# An antibody Fv against a Crinkler effector domain

The surface this antibody covers runs from a short helical stretch and its adjoining loop, across strand residues, to a loop bearing a tyrosine. It belongs to a Crinkler effector protein N-terminal domain-containing protein from Boletales. All structures and binding effects here come from computation, not measurement.

Target sequence: METLTLNCWVRAQDVSGIFEINISKSMTVGALKKAIKNKQPATFHDIDASRLSLYKPREPVAEPHEENLSNIVLSELGEPLPPLRKLSDLFTAAPPETHIHIIVGMYIAATIIACSYH

Starting Fv: VH: QVQLQQSGAELMKPGASVKISCKATGYNFTYFVIAWVKQRPGHGLEWIGEIMPSDGLSNYNEKFKGKATFTADTSSNTAYMQLSSLTSEDSAVYYCARTYILLKVMDYWGQGTTLTVSS VL: DIQMTQTTSSLSASLGDRVTISCRASQDIYKELNWYQQKPDGTVKLLIYYASLLQSGVPSRFSGSGSGTDYSLTISNLEQEDIATYFCQQSKTLPYTFGGGTKLEIK

Modelled complex:
Amino acid sequence: METLTLNCWVRAQDVSGIFEINISKSMTVGALKKAIKNKQPATFHDIDASRLSLYKPREPVAEPHEENLSNIVLSELGEPLPPLRKLSDLFTAAPPETHIHIIVGMYIAATIIACSYH
Amino acid sequence: QVQLQQSGAELMKPGASVKISCKATGYNFTYFVIAWVKQRPGHGLEWIGEIMPSDGLSNYNEKFKGKATFTADTSSNTAYMQLSSLTSEDSAVYYCARTYILLKVMDYWGQGTTLTVSS
Amino acid sequence: DIQMTQTTSSLSASLGDRVTISCRASQDIYKELNWYQQKPDGTVKLLIYYASLLQSGVPSRFSGSGSGTDYSLTISNLEQEDIATYFCQQSKTLPYTFGGGTKLEIK
């Protein structure tokens, strides 16, 4: 069983919010979404895993993370990863340990957010 | 090549309803949000709201709740905005635009649809 | 709602000039500020996102800057094709809101 260690970052958080996911290469992007939701329960409590959008930057994001994340351009990110794609197709070699490999976006209804602030 | 093609100009009477279409090509329609924007002379640009085509989840500007209704048809890669109970204040150019979820930016726009509401 | 203000509604300049268009938010928007160009025929294109990042295919004579509540778009070496109206837009908080626009004309 081959596993990946993926450093993930949710866009709305500072770089102290980078977190690690260990997952089998045989799993899909959809399974990765579920693993991310389960790792960050306070962040994703009200969000179905299918509403996460995962982006693999063309180049993993090197240190210093704060500067390089704030400068990342759309062409570096492209389209979000398809949910049925296998991680083995995306990560053919071990990803660099000190880099960010996955950027997480999410779509939330504005009405739900407003109610939660009461 | 990302393209959003909107339906043609509409001339409508007060009290009617209209449905404006926005056909997306050149990208995966279910990976991006479709936003709708209103432009009237002298009133600038107003964000009406947006829809996520994959599940139909929508965010409306409170100002347009009850006026605008969004739908999306993933089999035809087409988003729709219906405007109800038309008045002269609804006369405007309406744009659809693709919104890149991660960065919340409208990176590609349709050509616009002119709506004229007159007696 | 966050109000976006472009105090200059119209601006005239000569070919080759450097022009700066200002945009102010009613509260901190943390660089979640986009710039759009609307040509006279109604065509709208993204120029700048996240205050300073250049959209693919946009000429490098366009640049954006700012933080907090104060942002600007700079066009260096003005060309005839730059005749347009320029809108800022905040994407920090729903509903997203636009500035009133700045119409650029060439003398």
């Amino acid at each position: 069983m081959e596993t990946l260690t993926l450093n993930c970052w949710v866009r709305a958080q500072d770089v102290s919010g980078i977190f690690e996911i260990n997952i089998s290469k045989s799993m899909t992007v959809g399974a990765l979404k579920k693993a991310i939701k389960n790792k960050q329960p306070a962040t994703f409590h009200d969000i179905d895993a299918s509403r996460l959008s995962l982006y693999k930057p063309r180049e993993p994001v090197a240190e210093p993370h704060e500067e390089n994340l704030s400068n990342i351009v759309l062409s570096e990110l492209g389209e979000p990863l398809p949910p049925l794609r296998k991680l083995s197709d995306l990560f053919t070699a071990a990803p660099p340990e000190t880099h960010i490999h996955i950027i997480v976006g999410m779509y939330i209804a504005a009405t739900i957010i407003a109610c939660s602030y009461h | 090549q990302v393209q959003l093609q909107q339906s043609g100009a509409e001339l409508m009477k007060p009290g009617a309803s209209v449905k404006i279409s926005c056909k997306a090509t050149g990208y995966n329609f279910t990976y991006f949000v479709i936003a709708w924007v209103k432009q009237r002379p002298g009133h600038g640009l107003e964000w009406i709201g947006e829809i996520m085509p994959s599940d139909g989840l929508s965010n409306y500007n409170e100002k347009f709740k009850g006026k605008a209704t969004f739908t999306a048809d993933t089999s035809s890669n087409t988003a729709y905005m219906q405007l109800s109970s038309l008045t002269s204040e609804d006369s405007a150019v309406y744009y659809c635009a693709r919104t890149y979820i991660l960065l919340k930016v409208m990176d590609y726009w349709g050509q616009g649809t002119t709506l004229t509401v007159s007696s | 709602d966050i109000q976006m203000t472009q105090t200059t509604s119209s601006l005239s300049a000569s070919l080759g000039d450097r022009v700066t268009i200002s945009c102010r938010a009613s509260q901190d928007i943390y660089k979640e500020l986009n710039w759009y160009q609307q040509k006279p025929d109604g065509t709208v294109k993204l120029l700048i996102y996240y205050a300073s990042l250049l959209q693919s295919g946009v000429p490098s004579r366009f640049s954006g800057s700012g933080s907090g509540t104060d942002y600007s778009l700079t066009i260096s070496n003005l060309e005839q094709e730059d005749i347009a109206t320029y809108f800022c837009q905040q994407s920090k908080t729903l509903p997203y809101t636009f500035g009133g626009g700045t119409k650029l004309e060439i003398k």

Binder residues carry H: for the heavy chain or L: for the light chain, and unprefixed residues are the target's. Numbering is sequential along each chain. Every design is built on the running best, initially the starting Fv, and compared with it.

## Contacts of CDR-L2 and CDR-H2

The first design has glycine in place of L:Leu53, a CDR-L2 residue that rests against Asn71 in a target helix. The substitution is predicted to be neutral and is not kept. Glycine makes no lasting contact, which suggests that the leucine's packing contributes little.

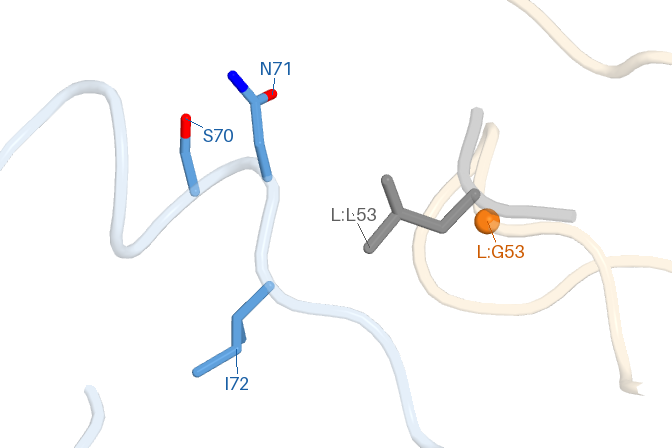
Glycine in place of L:Leu53 near Ser70, Asn71 and Ile72, with the old side chain gray, the new one orange and target residues blue. Here and below, any dashes link polar atoms that lie close in one sampled model; the text follows the consensus of the predictions, so the two can differ.

Next comes phenylalanine in place of H:Glu50, which lies against Tyr107 from CDR-H2 and hydrogen-bonds to it. Predicted affinity falls sharply, and glutamate stays. No reliable pose emerges. Phenylalanine cannot make that hydrogen bond, and its ring may crowd the tyrosine.

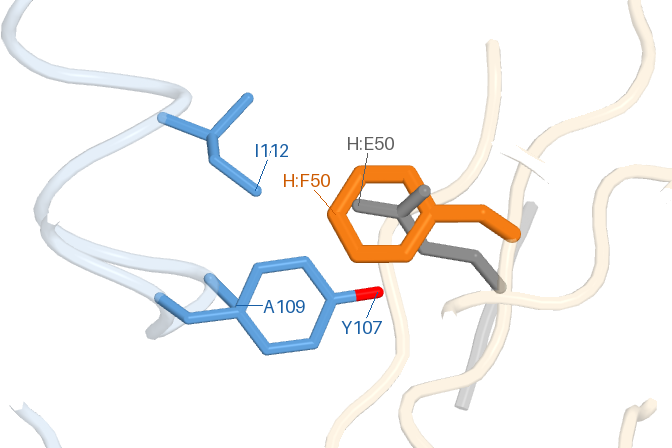
Phenylalanine in place of H:Glu50, with Tyr107, Ala109 and Ile112.

Another design combines glycine in place of H:Asp55 with arginine in place of H:Leu102. The aspartate forms a salt bridge with Arg51, while the CDR-H3 leucine nestles among Arg11, Tyr55, Leu77 and Ile103. Computed binding goes down, so neither is kept. The Fv adopts a different pose, in which H:Gly55 has no stable partner and H:Arg102 pairs with Asp46 and touches Thr43, Ile47 and Ile113. Losing a charge pair while putting a charge into a largely nonpolar site may disfavor the original arrangement.

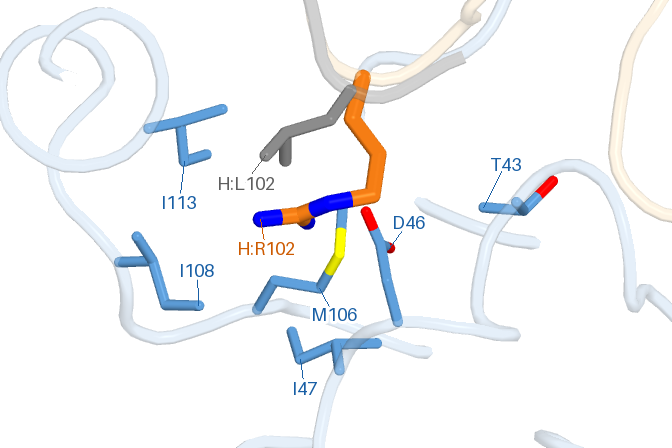
Arginine in place of H:Leu102 near Thr43, Asp46, Ile47 and Ile113, with the old binder laid onto the new pose.

Back in CDR-L2, phenylalanine in place of L:Leu53 changes the side chain that meets Asn71. The predicted effect is strongly negative, and leucine remains. The complex cannot be modelled with confidence. Since glycine is tolerated here, the likelier problem is the rigid ring's bulk rather than the loss of leucine.

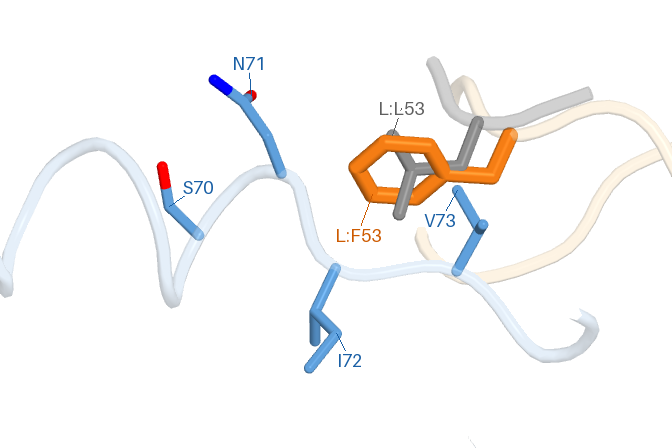
Phenylalanine in place of L:Leu53, beside the target stretch from Ser70 to Val73.

## Across the strands and flanking loops

Histidine in place of H:Val33 comes together with glutamate in place of H:Asp55. The CDR-H1 valine touches Tyr107, and the aspartate pairs with Arg51. The combination is expected to reduce affinity greatly and is dropped. It yields no dependable pose. Histidine is larger and more polar than valine, and glutamate holds the same charge farther out, so either could disturb the fit.

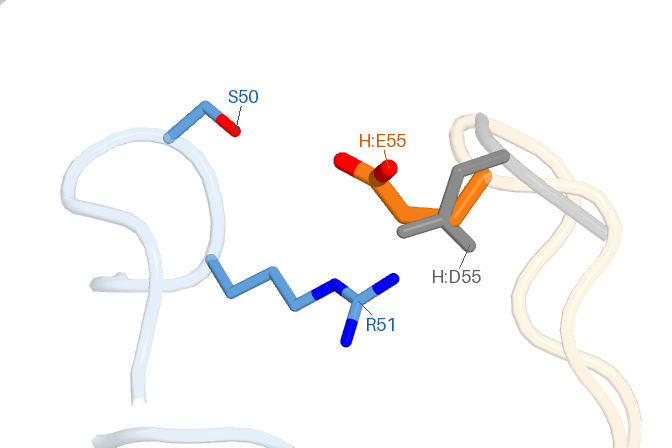
Glutamate in place of H:Asp55 near Ser50 and Arg51, with the variant laid onto the earlier design's pose.

The following design puts isoleucine in place of both H:Tyr31, which lies on Glu79 and Pro80, and H:Leu102, in its site by Tyr55 and Ile103. Computed binding drops steeply, leaving the running best unchanged. The Fv's placement becomes uncertain. The cause could be the loss of a flat ring in CDR-H1, branching nearer the backbone in CDR-H3, or both.

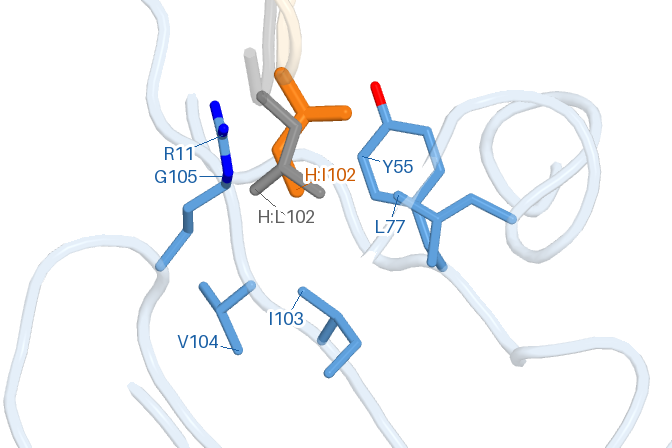
Isoleucine in place of H:Leu102, among Arg11, Tyr55, Leu77 and Ile103.

Alanine in place of H:Asn59 is paired with tryptophan in place of L:Tyr49. The CDR-H2 asparagine hydrogen-bonds to Tyr107 and the backbone of Ile108 and Ala110. The framework tyrosine touches Val73 and Leu74 and bonds to the latter's backbone. This pair is predicted to be highly deleterious and is set aside. No trustworthy pose results. Both substitutions remove groups that bond to target backbone, a plausible cost, though their shares cannot be separated.

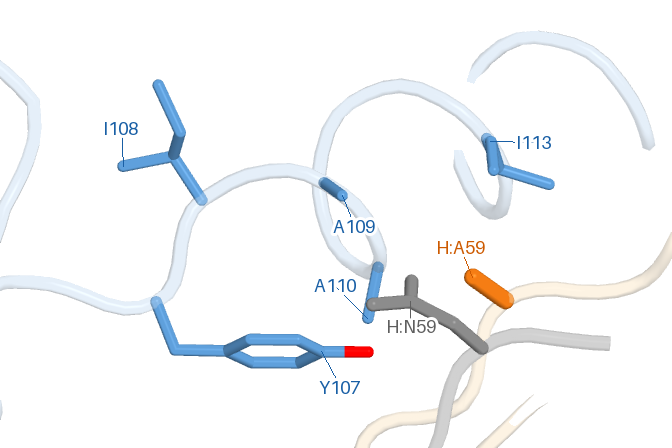
Alanine in place of H:Asn59, with Tyr107, Ile108, Ala109 and Ala110.

Proline in place of H:Leu103, which contacts Arg11 and Leu74, accompanies tryptophan in place of L:Tyr50, which contacts Ser70. Predicted affinity falls far below that of the running best, and both are discarded. The binding geometry is unresolved. Proline may distort CDR-H3, or tryptophan may be too large beside the helix.

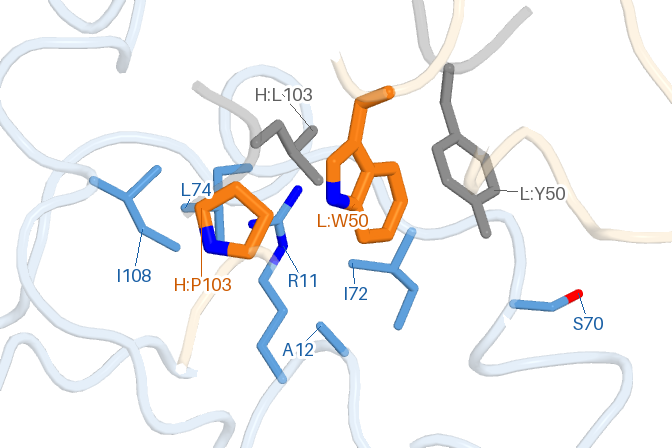
Tryptophan in place of L:Tyr50 and proline in place of H:Leu103, with Arg11, Ser70, Ile72 and Leu74.

## Around Asn71, Tyr107 and Glu79

Tyrosine in place of L:Leu53 again alters the neighbor of Asn71. The predicted effect is negative, so leucine is retained. The tyrosine hydrogen-bonds to Asn71 and packs against it and Val73, but H:Leu103 loses touch with Arg11. An aromatic ring here may shift the wider interface, with the hydroxyl offering partial compensation that phenylalanine lacks.

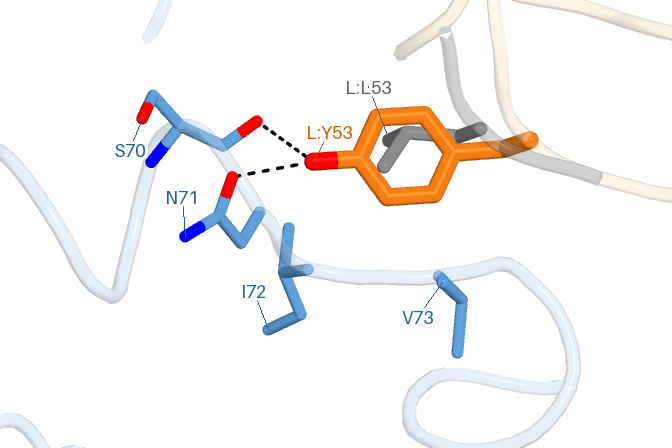
Tyrosine in place of L:Leu53, with Ser70, Asn71, Ile72 and Val73.

In CDR-H2, threonine goes in place of H:Ile51, which only grazes Tyr107. Computed binding is essentially unchanged, and the running best stands. Threonine has no persistent target contact, consistent with a position that contributes little directly.

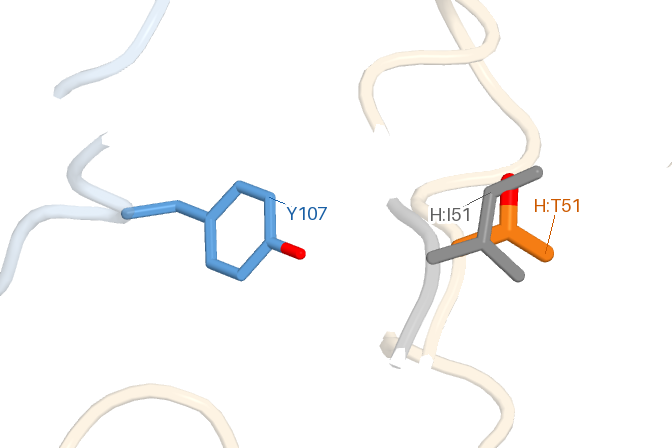
Threonine in place of H:Ile51, near Tyr107.

In CDR-H1, threonine goes in place of H:Asn28, whose backbone hydrogen-bonds to Glu79. Predicted affinity rises, making this the running best. Threonine preserves the backbone bond and adds one from its side chain to Glu79, although H:Tyr100 loses its packing with Leu77. A short hydroxyl donor suits a carboxylate, which probably explains the gain.

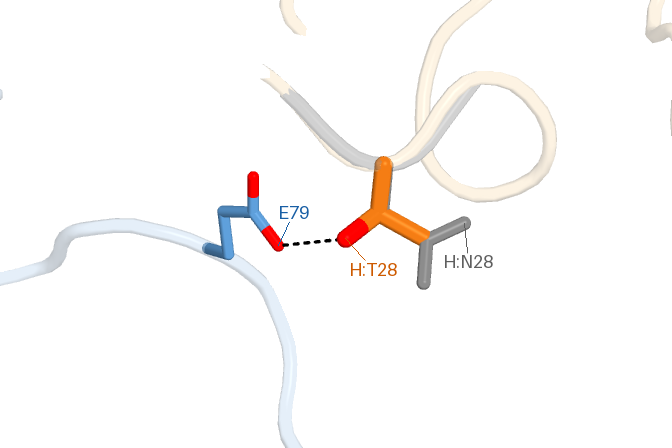
Threonine in place of H:Asn28, beside Glu79.

## CDR-H3 and the surrounding loops

Lysine in place of H:Tyr100 changes a residue that lies against Tyr55, Leu74 and Gly78 and bonds to the Gly78 backbone. The substitution is predicted to be severely deleterious, and tyrosine stays. There is no confidently placed complex to inspect, but a flexible, charged chain seems a poor match for a patch that accommodates a broad ring.

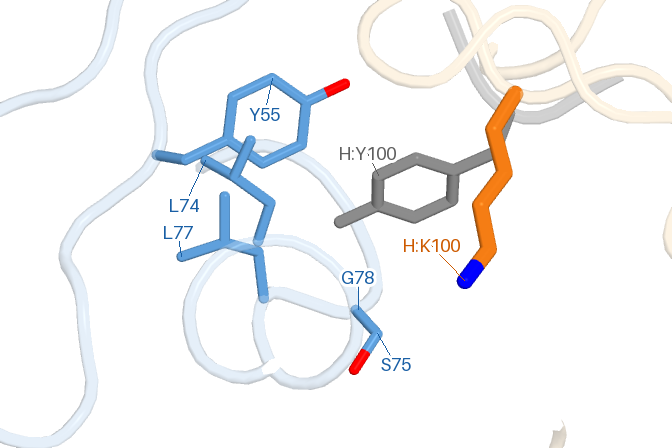
Lysine in place of H:Tyr100, with Tyr55, Leu74, Leu77 and Gly78.

Farther along the loop is tyrosine in place of H:Leu103, the neighbor of Arg11 and Leu74. Computed binding goes up, and the substitution joins H:Thr28 in the running best. Tyrosine keeps both contacts and adds a hydrogen bond to the backbone of Ile72. Its ring apparently does the leucine's job while its hydroxyl reaches a new partner.

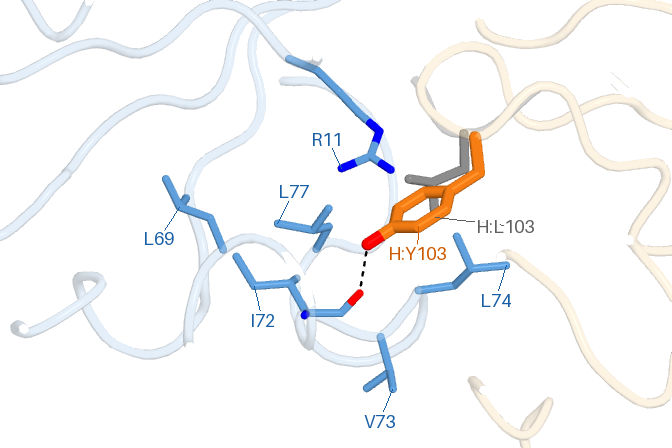
Tyrosine in place of H:Leu103, with Arg11, Ile72 and Leu74.

The next design has tyrosine in place of H:Ile101 and histidine in place of L:Ser52. The isoleucine only brushes Ser53, Tyr55, Met106 and Tyr107, and the serine has no regular target partner. Together they are expected to enhance affinity, and both are carried forward. H:Tyr101 packs against Met106 and Tyr107 and bonds to the Ile108 backbone, while L:His52 hydrogen-bonds to Asn71 and the Ser70 backbone. Either set of contacts could account for the gain.

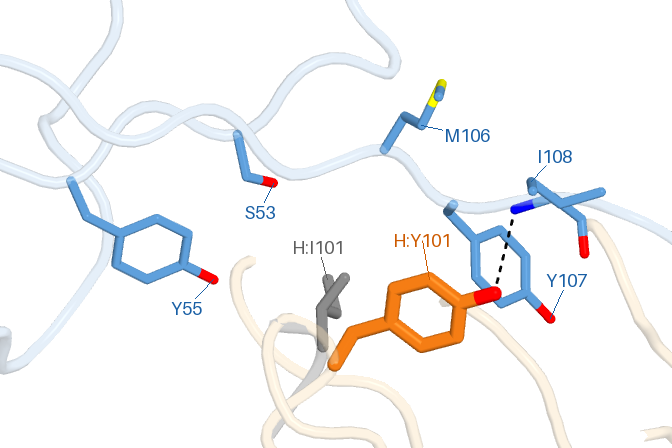
Tyrosine in place of H:Ile101, with Met106, Tyr107 and Ile108.

Isoleucine then returns in place of H:Tyr101, which engages Met106 through Ile108, alongside aspartate in place of L:Thr93, a CDR-L3 residue without lasting target contact. The predicted effect is neutral, so the running best keeps tyrosine and threonine. Isoleucine touches only Met106, and aspartate finds no partner. This hints that L:His52 supplies much of the preceding gain, unless the aspartate offsets a loss.

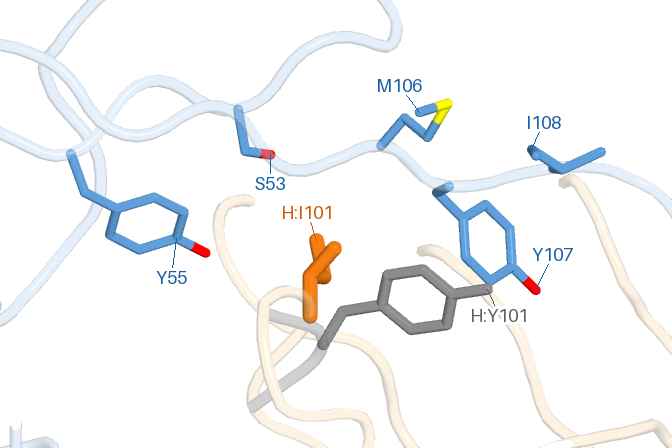
Isoleucine in place of H:Tyr101, with Met106, Tyr107 and Ile108.

Tryptophan in place of H:Phe32 enlarges a CDR-H1 ring that rests on Glu79. Predicted affinity falls, and phenylalanine is kept. Tryptophan maintains the packing and even hydrogen-bonds to Glu79, so the contacts do not explain the decline.

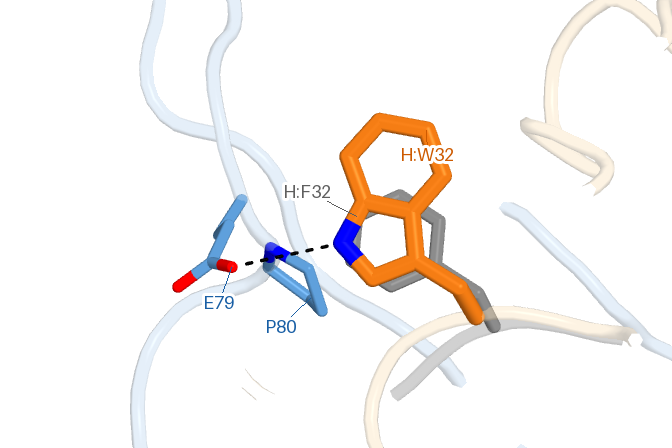
Tryptophan in place of H:Phe32, beside Glu79 and Pro80.

Aspartate in place of L:Thr93, which does not engage the target, now appears alone. Computed binding holds level, and the substitution is not adopted. Aspartate likewise makes no stable contact. It is therefore unlikely to mask a cost of removing H:Tyr101, which strengthens the inference in favor of L:His52.

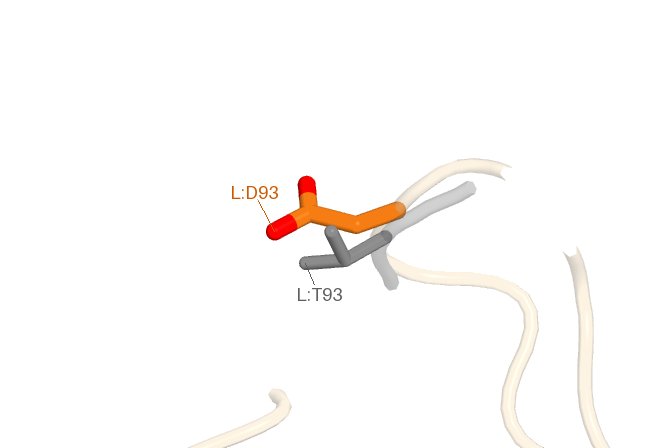
Aspartate in place of L:Thr93, with no target residue close enough to be drawn.

## The whole interface

The best design overall carries H:Thr28, H:Tyr101, H:Tyr103 and L:His52. Its predicted binding is far better than that of the starting Fv, and its interface is modelled with confidence.

Best design: VH: QVQLQQSGAELMKPGASVKISCKATGYTFTYFVIAWVKQRPGHGLEWIGEIMPSDGLSNYNEKFKGKATFTADTSSNTAYMQLSSLTSEDSAVYYCARTYYLYKVMDYWGQGTTLTVSS VL: DIQMTQTTSSLSASLGDRVTISCRASQDIYKELNWYQQKPDGTVKLLIYYAHLLQSGVPSRFSGSGSGTDYSLTISNLEQEDIATYFCQQSKTLPYTFGGGTKLEIK

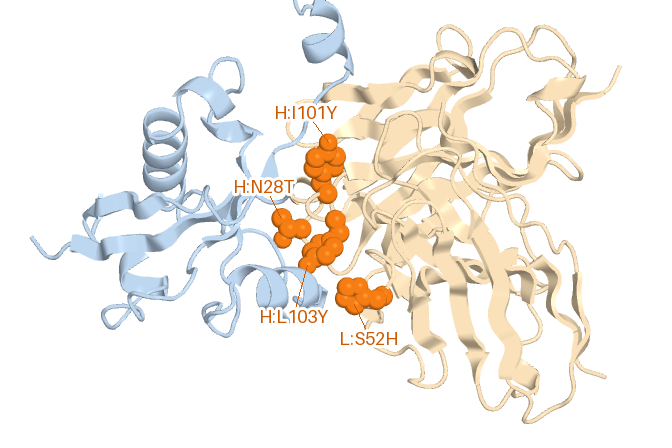
The whole final complex, with the target pale blue, the binder pale orange and side chains that differ from the start as orange spheres.

Around Tyr107, the predictions favor hydrogen-bonding side chains at H:Glu50 and H:Asn59, nonpolar packing from H:Val33, H:Met52 and H:Leu57, and a short acid at H:Asp55 facing Arg51. Near Tyr55, they favor an aromatic H:Tyr100 and an aliphatic H:Leu102, while tyrosine and isoleucine both appear acceptable at H:101. The evidence is most direct for H:Glu50 and H:Tyr100, as the others rest on paired substitutions or contacts alone.

Toward the edges, predicted gains accompany added hydrogen bonds: a small hydroxyl at H:28 for Glu79, tyrosine at H:103 for the Ile72 backbone, and probably histidine at L:52 for Ser70 and Asn71. The predictions disfavor phenylalanine at H:50, lysine at H:100, aromatic rings at L:53 and tryptophan at H:32. At those last two positions even a new hydrogen bond comes with lower computed binding, so the favored polar group is one that reaches its partner while leaving the surrounding fit largely intact.